User: Which surface does this 71-residue minibinder cover on its target, a bacterial transcription regulator PadR N-terminal domain-containing protein?

Target: MGRKTLETLTESMFYVLMALLRQARCGTEIAEYISAVTQSRVRLGPGTLYTILAKFEEVGLIRETAVEGRKRTYALTDAGLERYEEELVRLRSCLADAEEERRAMDYETEDGAQTVPG

Starting binder: NPGLTSAERRRRRAERFARQAIEQMLKNGLSEEEIQEALREFIRKLISVGFSPAEARRIAERTYREVKAAQ

The predicted pose of the binder on its target:
Amino acid sequence: MGRKTLETLTESMFYVLMALLRQARCGTEIAEYISAVTQSRVRLGPGTLYTILAKFEEVGLIRETAVEGRKRTYALTDAGLERYEEELVRLRSCLADAEEERRAMDYETEDGAQTVPG
Amino acid sequence: NPGLTSAERRRRRAERFARQAIEQMLKNGLSEEEIQEALREFIRKLISVGFSPAEARRIAERTYREVKAAQ
Repeated sequence: MGRKTLETLTESMFYVLMALLRQARCGTEIAEYISAVTQSRVRLGPGTLYTILAKFEEVGLIRETAVEGRKRTYALTDAGLERYEEELVRLRSCLADAEEERRAMDYETEDGAQTVPG
Repeated sequence: NPGLTSAERRRRRAERFARQAIEQMLKNGLSEEEIQEALREFIRKLISVGFSPAEARRIAERTYREVKAAQ
């Protein structure tokens, strides 16, 4: 199948993958997890949630599992875990760069104040 | 694809996303009320990226009808 790979993750997409790291979940449980872990900063309506689930299934990041007596649940595939880890590395790098710039700003302010001849 | 404008590509992409979401919601047994909420959310998103309200509504409603007819 010549399906195009997913090139970018939105914040919502990242949290959907995170919701599936430890256990399979149905759509309702994914939404509840995301709301809980982000203290409602990230809120997914059903349209956004099920668009993400459909896309992730299409590109092979999640798969539907059979659970007795339950609606459809989803589990992360190996590809889905890999994509999550790649995004985590990217986010860590972005944060590290930002913190370094912040530190440089603070250091320059202190150096400027302490370079006054005396 | 000969003859497709950027507006036609944008509309096709929007229709594909709506179709995928609706199909996924039906597969997951969501209620009609939940699906209608998702359609309203989808319409708002289309408007936010530049579709007119009338066009956004037409896309969402046509896609819903087509998916339901195929069930």

Advisor: The binder's first two helices and the loop between them cover a helical stretch of the target from Pro46 to Glu58, along with nearby Gly45, Arg72 and Tyr74. All structures and binding changes here are computed, not measured.

User: Call the best design so far the parent, and make each trial's substitutions in it. Does Q20H make a better or a worse binder?

Advisor: A worse binder, by prediction. Gln20, on the binder's first helix, hydrogen bonds to target Glu58. Histidine is more rigid and may not reproduce that bond, but the variant cannot be placed reliably on the target, so this explanation is tentative. The starting design remains the parent.

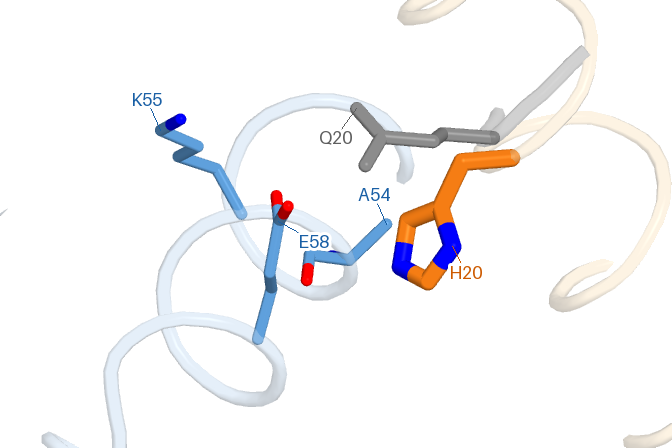
Q20H is laid onto the parent's pose near target Ala54, Lys55 and Glu58, with the old side chain gray, the new one orange and target residues blue. Each close-up shows one of several predicted models, with close polar atoms joined by dashes; the discussion ignores those that don't recur across predictions.

User: What is the net effect of E41N on binding?

Advisor: A predicted net loss. From the binder's second helix, Glu41 lies against target Gly45 and Gly47 and hydrogen bonds to the backbone of Gly47 and Thr48, as well as the Thr48 side chain. A carboxylate suits the exposed backbone NH groups at the start of a helix. Shorter, neutral asparagine probably serves them less well, though the variant's binding pose is uncertain. Glu41 stays.

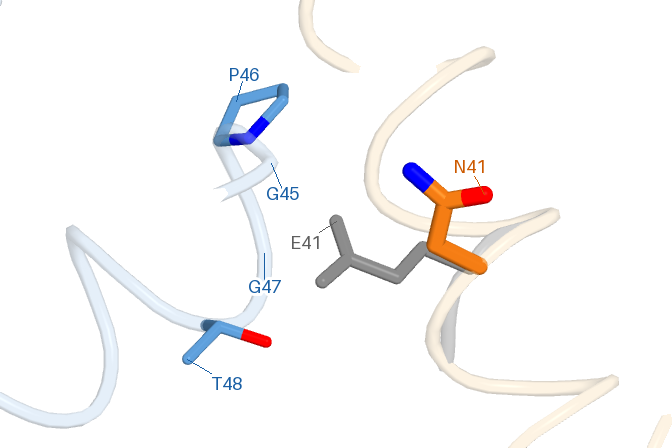
E41N is overlaid on the parent's pose beside target Gly45, Pro46, Gly47 and Thr48.

User: Which better describes the Q24L variant, stronger than the parent or weaker?

Advisor: Much stronger, as modelled. Gln24, on the binder's first helix, touches target Tyr50 and Ala54 and hydrogen bonds to Glu57 and Tyr74. Leucine gives up those bonds and nestles against Tyr50, Leu53 and Ala54, suggesting that covering this nonpolar patch is worth more. Binder Ala21 also gains contact with target Tyr50, and binder Phe42 with target Gly47. Q24L is carried forward.

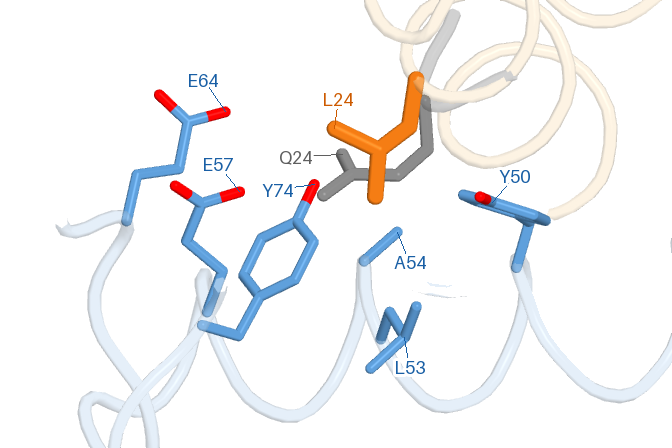
Q24L is shown among target Tyr50, Leu53, Ala54, Glu57 and Tyr74.

User: How does F42L change binding?

Advisor: It erodes predicted binding. Phe42, on the binder's second helix, rests on target Gly47, whereas leucine only grazes Gly47 and Thr51. Glycine leaves the backbone exposed, and a broad ring plausibly covers it better than leucine can. The parent keeps Phe42.

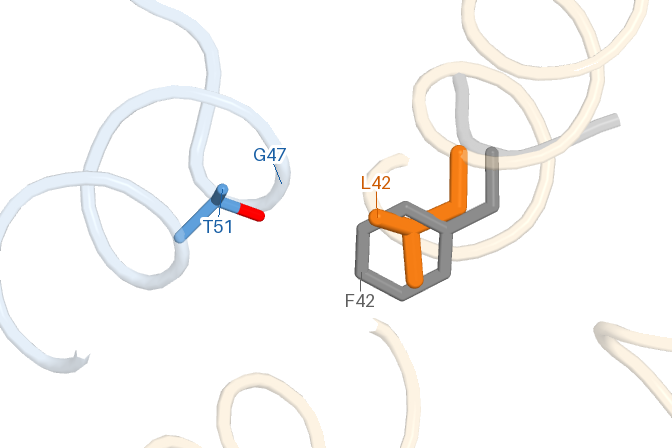
F42L is shown beside target Gly47 and Thr51.

User: Should L46F be considered a gain-of-binding variant?

Advisor: Yes, it is predicted to gain binding. Neither leucine nor phenylalanine at this site on the binder's second helix touches the target consistently, and binder Ala21 loses its contact with target Tyr50, so the contacts do not explain the gain. The larger ring might improve the binder's internal packing. L46F joins the parent.

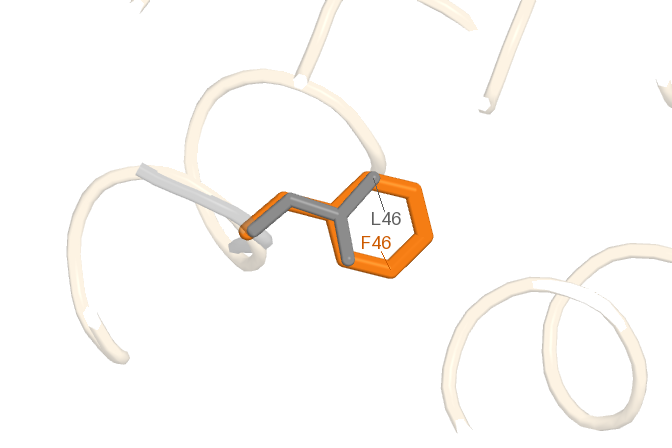
L46F is shown with no target residue close enough to draw.

User: Is the variant with both F17E and I22L a weaker or stronger partner for the target?

Advisor: Stronger, it appears from the prediction. Both sites are on the binder's first helix. Glu17 contacts target Thr51 as Phe17 does, while residue 22 has no steady target contact in either form. Binder Ala21 regains target Tyr50, and binder Glu34 now meets target Pro46, which may reflect a small shift in how the helices sit. Neither substitution can be credited alone, and both are carried forward.

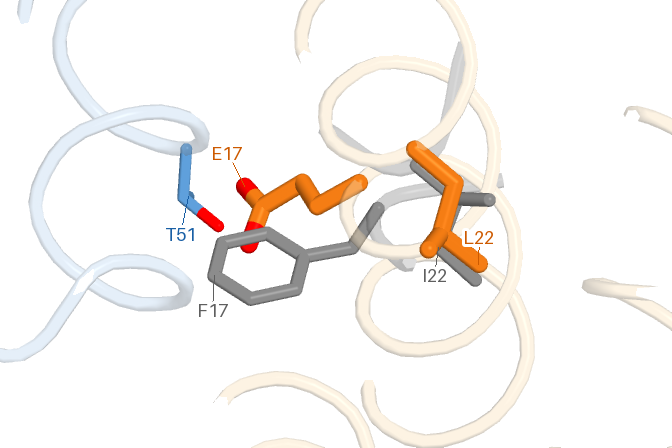
F17E and I22L are shown with target Thr51.

User: Does E37L turn this into a better or a worse binder?

Advisor: Neither; its predicted binding stays comparable. Glu37, on the binder's second helix, leans on target Pro46, and leucine does the same. The carbon portion of glutamate may already supply all the nonpolar surface this contact needs. The parent is unchanged.

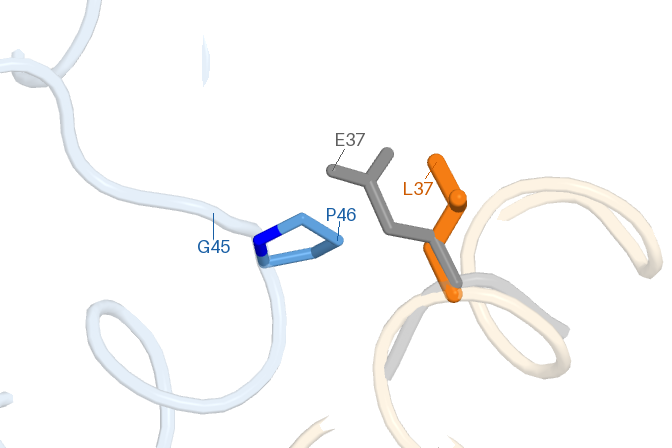
E37L is shown next to target Gly45 and Pro46.

User: What is the net effect when the parent is given E55R?

Advisor: No net effect is predicted. Position 55 is on the binder's third helix, where neither glutamate nor arginine makes a lasting contact with the target. That probably explains why reversing the charge matters so little. The binder keeps Glu55.

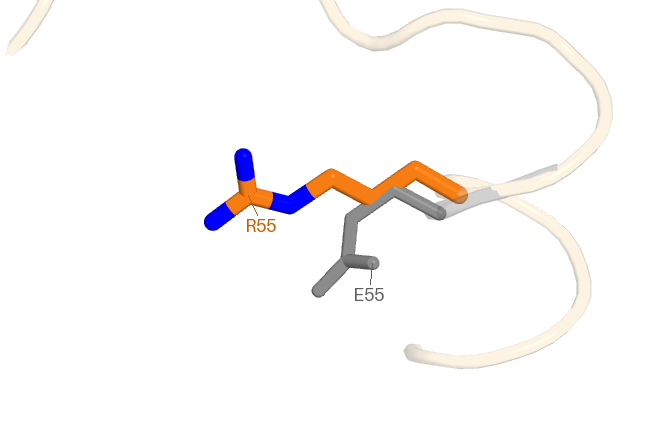
E55R is shown with no target residue near enough to appear.

User: Is A38F better described as stronger or weaker than the parent?

Advisor: Far weaker, by prediction. Ala38, on the binder's second helix, just brushes target Pro46 and Gly47. Phenylalanine makes fuller contact with Gly47, but binder Met25 and Glu37 both lose target Pro46, and binder Ala21 loses target Tyr50. The ring seems to wedge apart surfaces that alanine allows to meet. Ala38 stays.

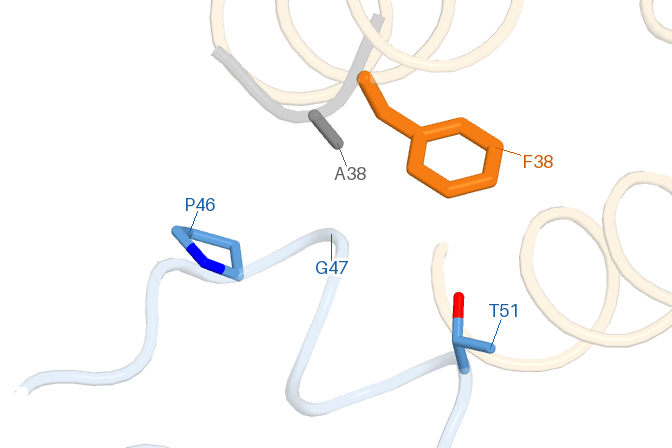
A38F is shown near target Pro46, Gly47 and Thr51.

User: How do Q20E and L24Y together change binding?

Advisor: They sharply erode modelled binding. Binder Gln20, which only skims target Ala54 and Glu58 in this parent, becomes a negative charge close to Glu58. Binder Tyr24 keeps leucine's partners, reaches target Glu57 and Tyr74, and hydrogen bonds to Glu57, while binder Ala21 loses target Tyr50. Charge repulsion, tyrosine's bulk or both could outweigh the added contacts; this trial cannot separate them. Neither substitution is kept.

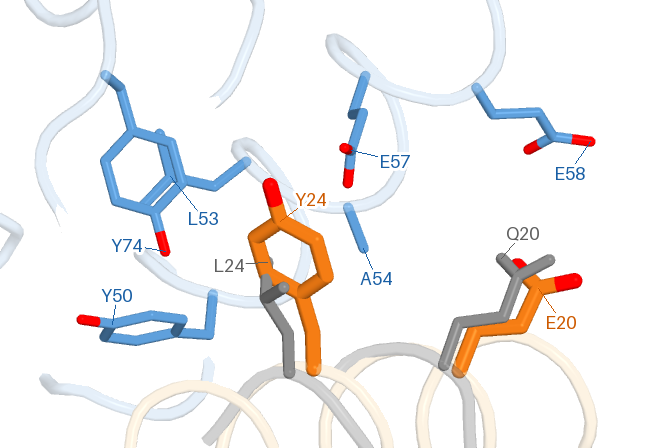
Q20E and L24Y are shown with target Tyr50, Leu53, Ala54, Glu57, Glu58 and Tyr74.

User: Does R13E count as a gain-of-binding variant?

Advisor: No, the computed effect is neutral. Arg13, on the binder's first helix, forms a salt bridge with target Glu7, and glutamate pairs with target Lys55 instead. With both charges available on the target, one bridge apparently replaces the other. The parent retains Arg13.

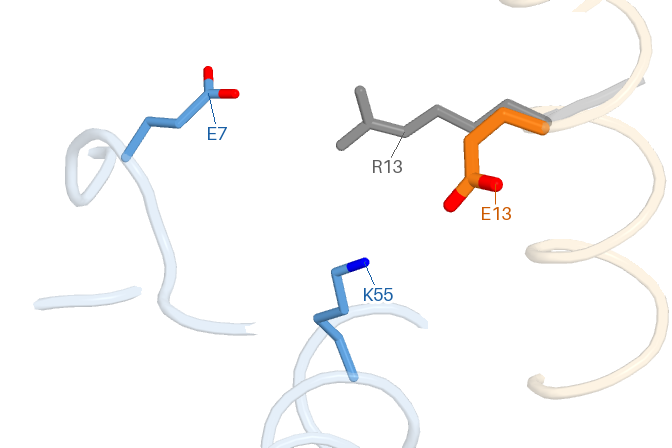
R13E is shown with target Glu7 and Lys55.

User: Is the L30F variant a weaker or stronger partner?

Advisor: Much weaker, the prediction suggests. Leu30 sits in the loop between the binder's first two helices, against target Tyr50. Phenylalanine also touches Tyr50, although binder Glu34 loses target Pro46. The rigid ring may fit this corner poorly, but such modest contact changes do not fully explain so large a loss. Leu30 stays.

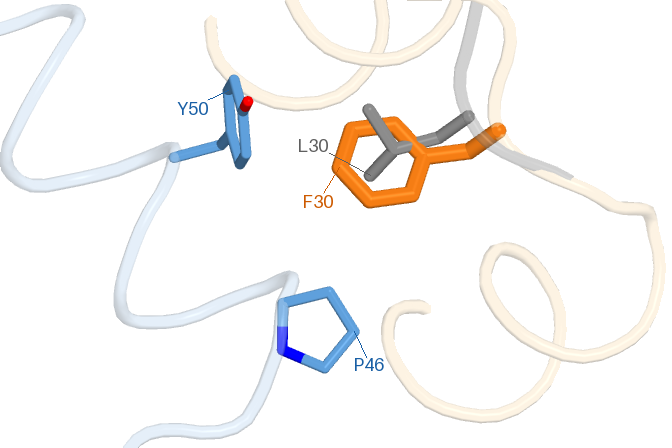
L30F is shown beside target Pro46 and Tyr50.

User: Would you judge the K27E variant a better or a worse binder?

Advisor: Neither; it is expected to bind comparably. Lys27, late in the binder's first helix, lies against target Arg72 and makes a backbone hydrogen bond to it. Glutamate loses the packing but preserves the bond, which presumably depends little on the binder's side chain. No salt bridge to Arg72 appears despite the opposite charges. The parent stands.

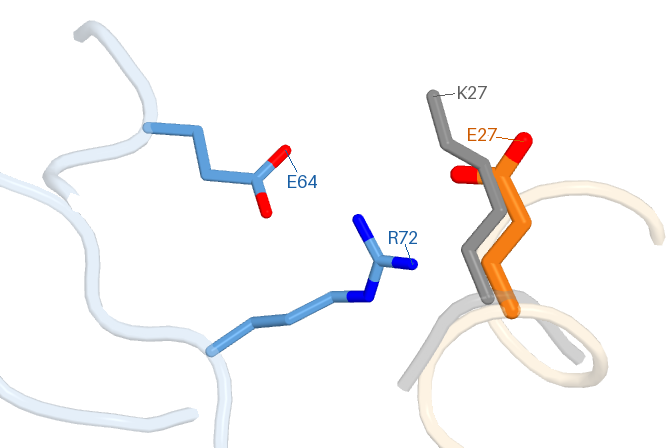
K27E is shown near target Glu64 and Arg72.

User: What net effect does L30Y have?

Advisor: A large net loss in predicted binding. Like leucine, tyrosine in the binder's loop contacts target Tyr50. It also touches target Lys71 and hydrogen bonds to Tyr50 and the Thr28 backbone. However, binder Met25 loses target Pro46, and binder Asn28 no longer rests against target Tyr50 and Arg72. Taken with L30F, this suggests that an aromatic ring here unsettles the surrounding interface. Leu30 is retained.

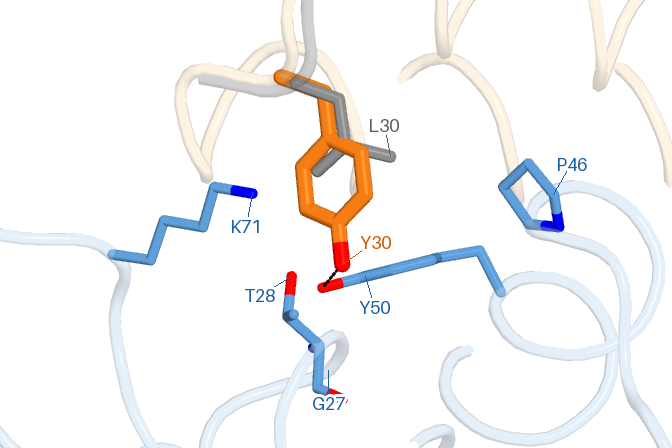
L30Y is shown among target Thr28, Pro46, Tyr50 and Lys71.

User: Which describes M25I, a stronger binder than the parent or a weaker one?

Advisor: Neither; it binds equivalently as modelled. Met25, on the binder's first helix, spans target Pro46 and Tyr50. Shorter isoleucine keeps only Tyr50, and binder Glu34 also loses Pro46. Nonpolar contact with Tyr50 may therefore be this position's more useful role. Met25 stays.

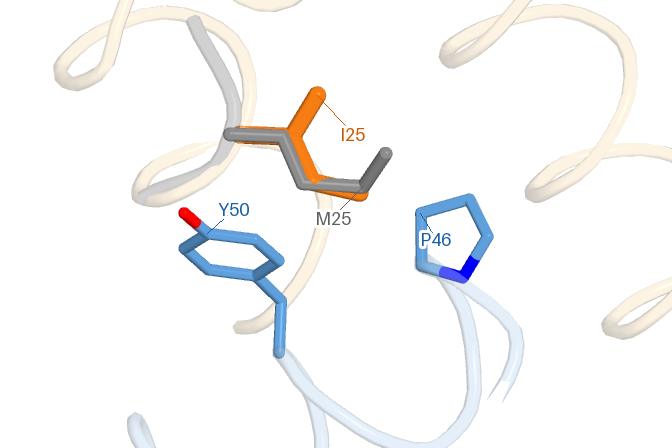
M25I is shown with target Pro46 and Tyr50.

User: Briefly, what does L24D do to binding?

Advisor: It erodes it, according to the prediction. Of the target residues that binder Leu24 covers, aspartate keeps Tyr50 but loses Leu53 and Ala54, and it brings a negative charge near Glu57. Binder Ala21 also loses target Thr51, and the backbone hydrogen bond from binder Lys27 to target Arg72 disappears. Reduced nonpolar cover and repulsion probably both contribute. Leu24 remains.

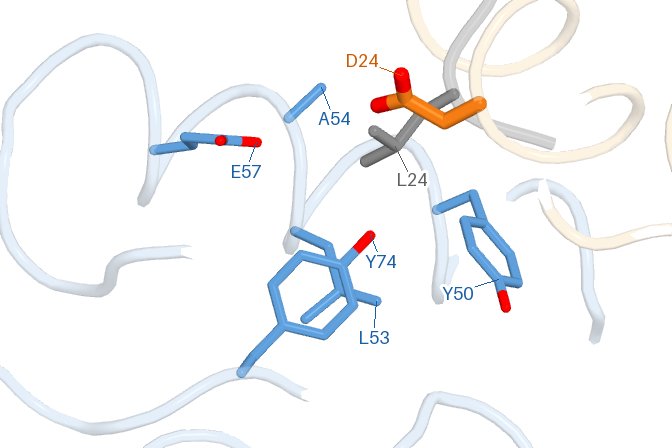
L24D is shown among target Tyr50, Leu53, Ala54, Glu57 and Tyr74.

User: Should the combination of L24I and E41S be considered a gain of binding?

Advisor: No, it is predicted to lose a great deal. Binder Ile24, which branches closer to the backbone than leucine, holds target Tyr50 and Ala54 but misses Leu53. Binder Ser41 scarcely reaches target Gly47 and lacks glutamate's hydrogen bonds to Gly47 and Thr48. The E41N trial makes the serine a plausible culprit, but either substitution could contribute, and neither is kept.

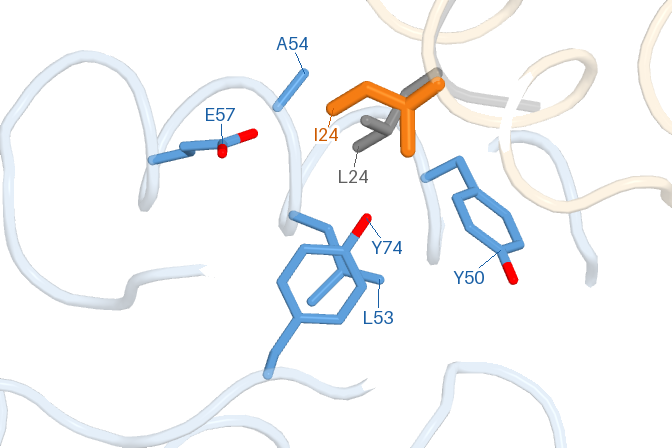
L24I is shown with target Tyr50, Leu53, Ala54, Glu57 and Tyr74.

User: Which design is best overall?

Advisor: The one carrying F17E, I22L, Q24L and L46F. It is predicted to bind far better than the start, and its interface is modelled with confidence.

Its sequence is: NPGLTSAERRRRRAEREARQALELMLKNGLSEEEIQEALREFIRKFISVGFSPAEARRIAERTYREVKAAQ

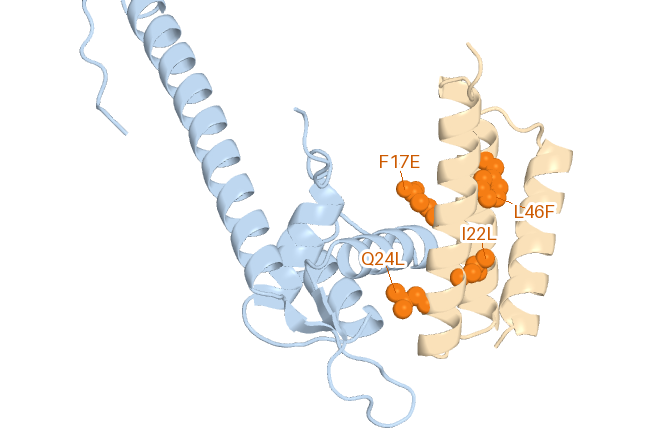
The final complex shows the target in pale blue and the binder in pale orange, with side chains that differ from the start as orange spheres.

User: What does this target want from a binder?

Advisor: The predictions favor well-fitted nonpolar cover for target Tyr50, Leu53 and Ala54. Binder Leu24 spans that patch, while binder Ala21, Met25, Asn28 and Leu30 gather around Tyr50. At target Gly47 and Thr48, they favor the hydrogen bonds of binder Glu41, with aromatic Phe42 and small Ala38 alongside. They also prefer phenylalanine at binder position 46, and Glu17 with Leu22 as a pair, for less clear reasons.

They disfavor aromatic rings at binder positions 30 and 38, aspartate at 24, histidine at 20, leucine at 42 and shorter side chains at 41. Binder positions 13, 25, 27, 37 and 55 tolerate the substitutions tried. Above all, the predictions favor side chains that fit without costing their neighbors contact with the target, even when a bulkier one offers extra hydrogen bonds.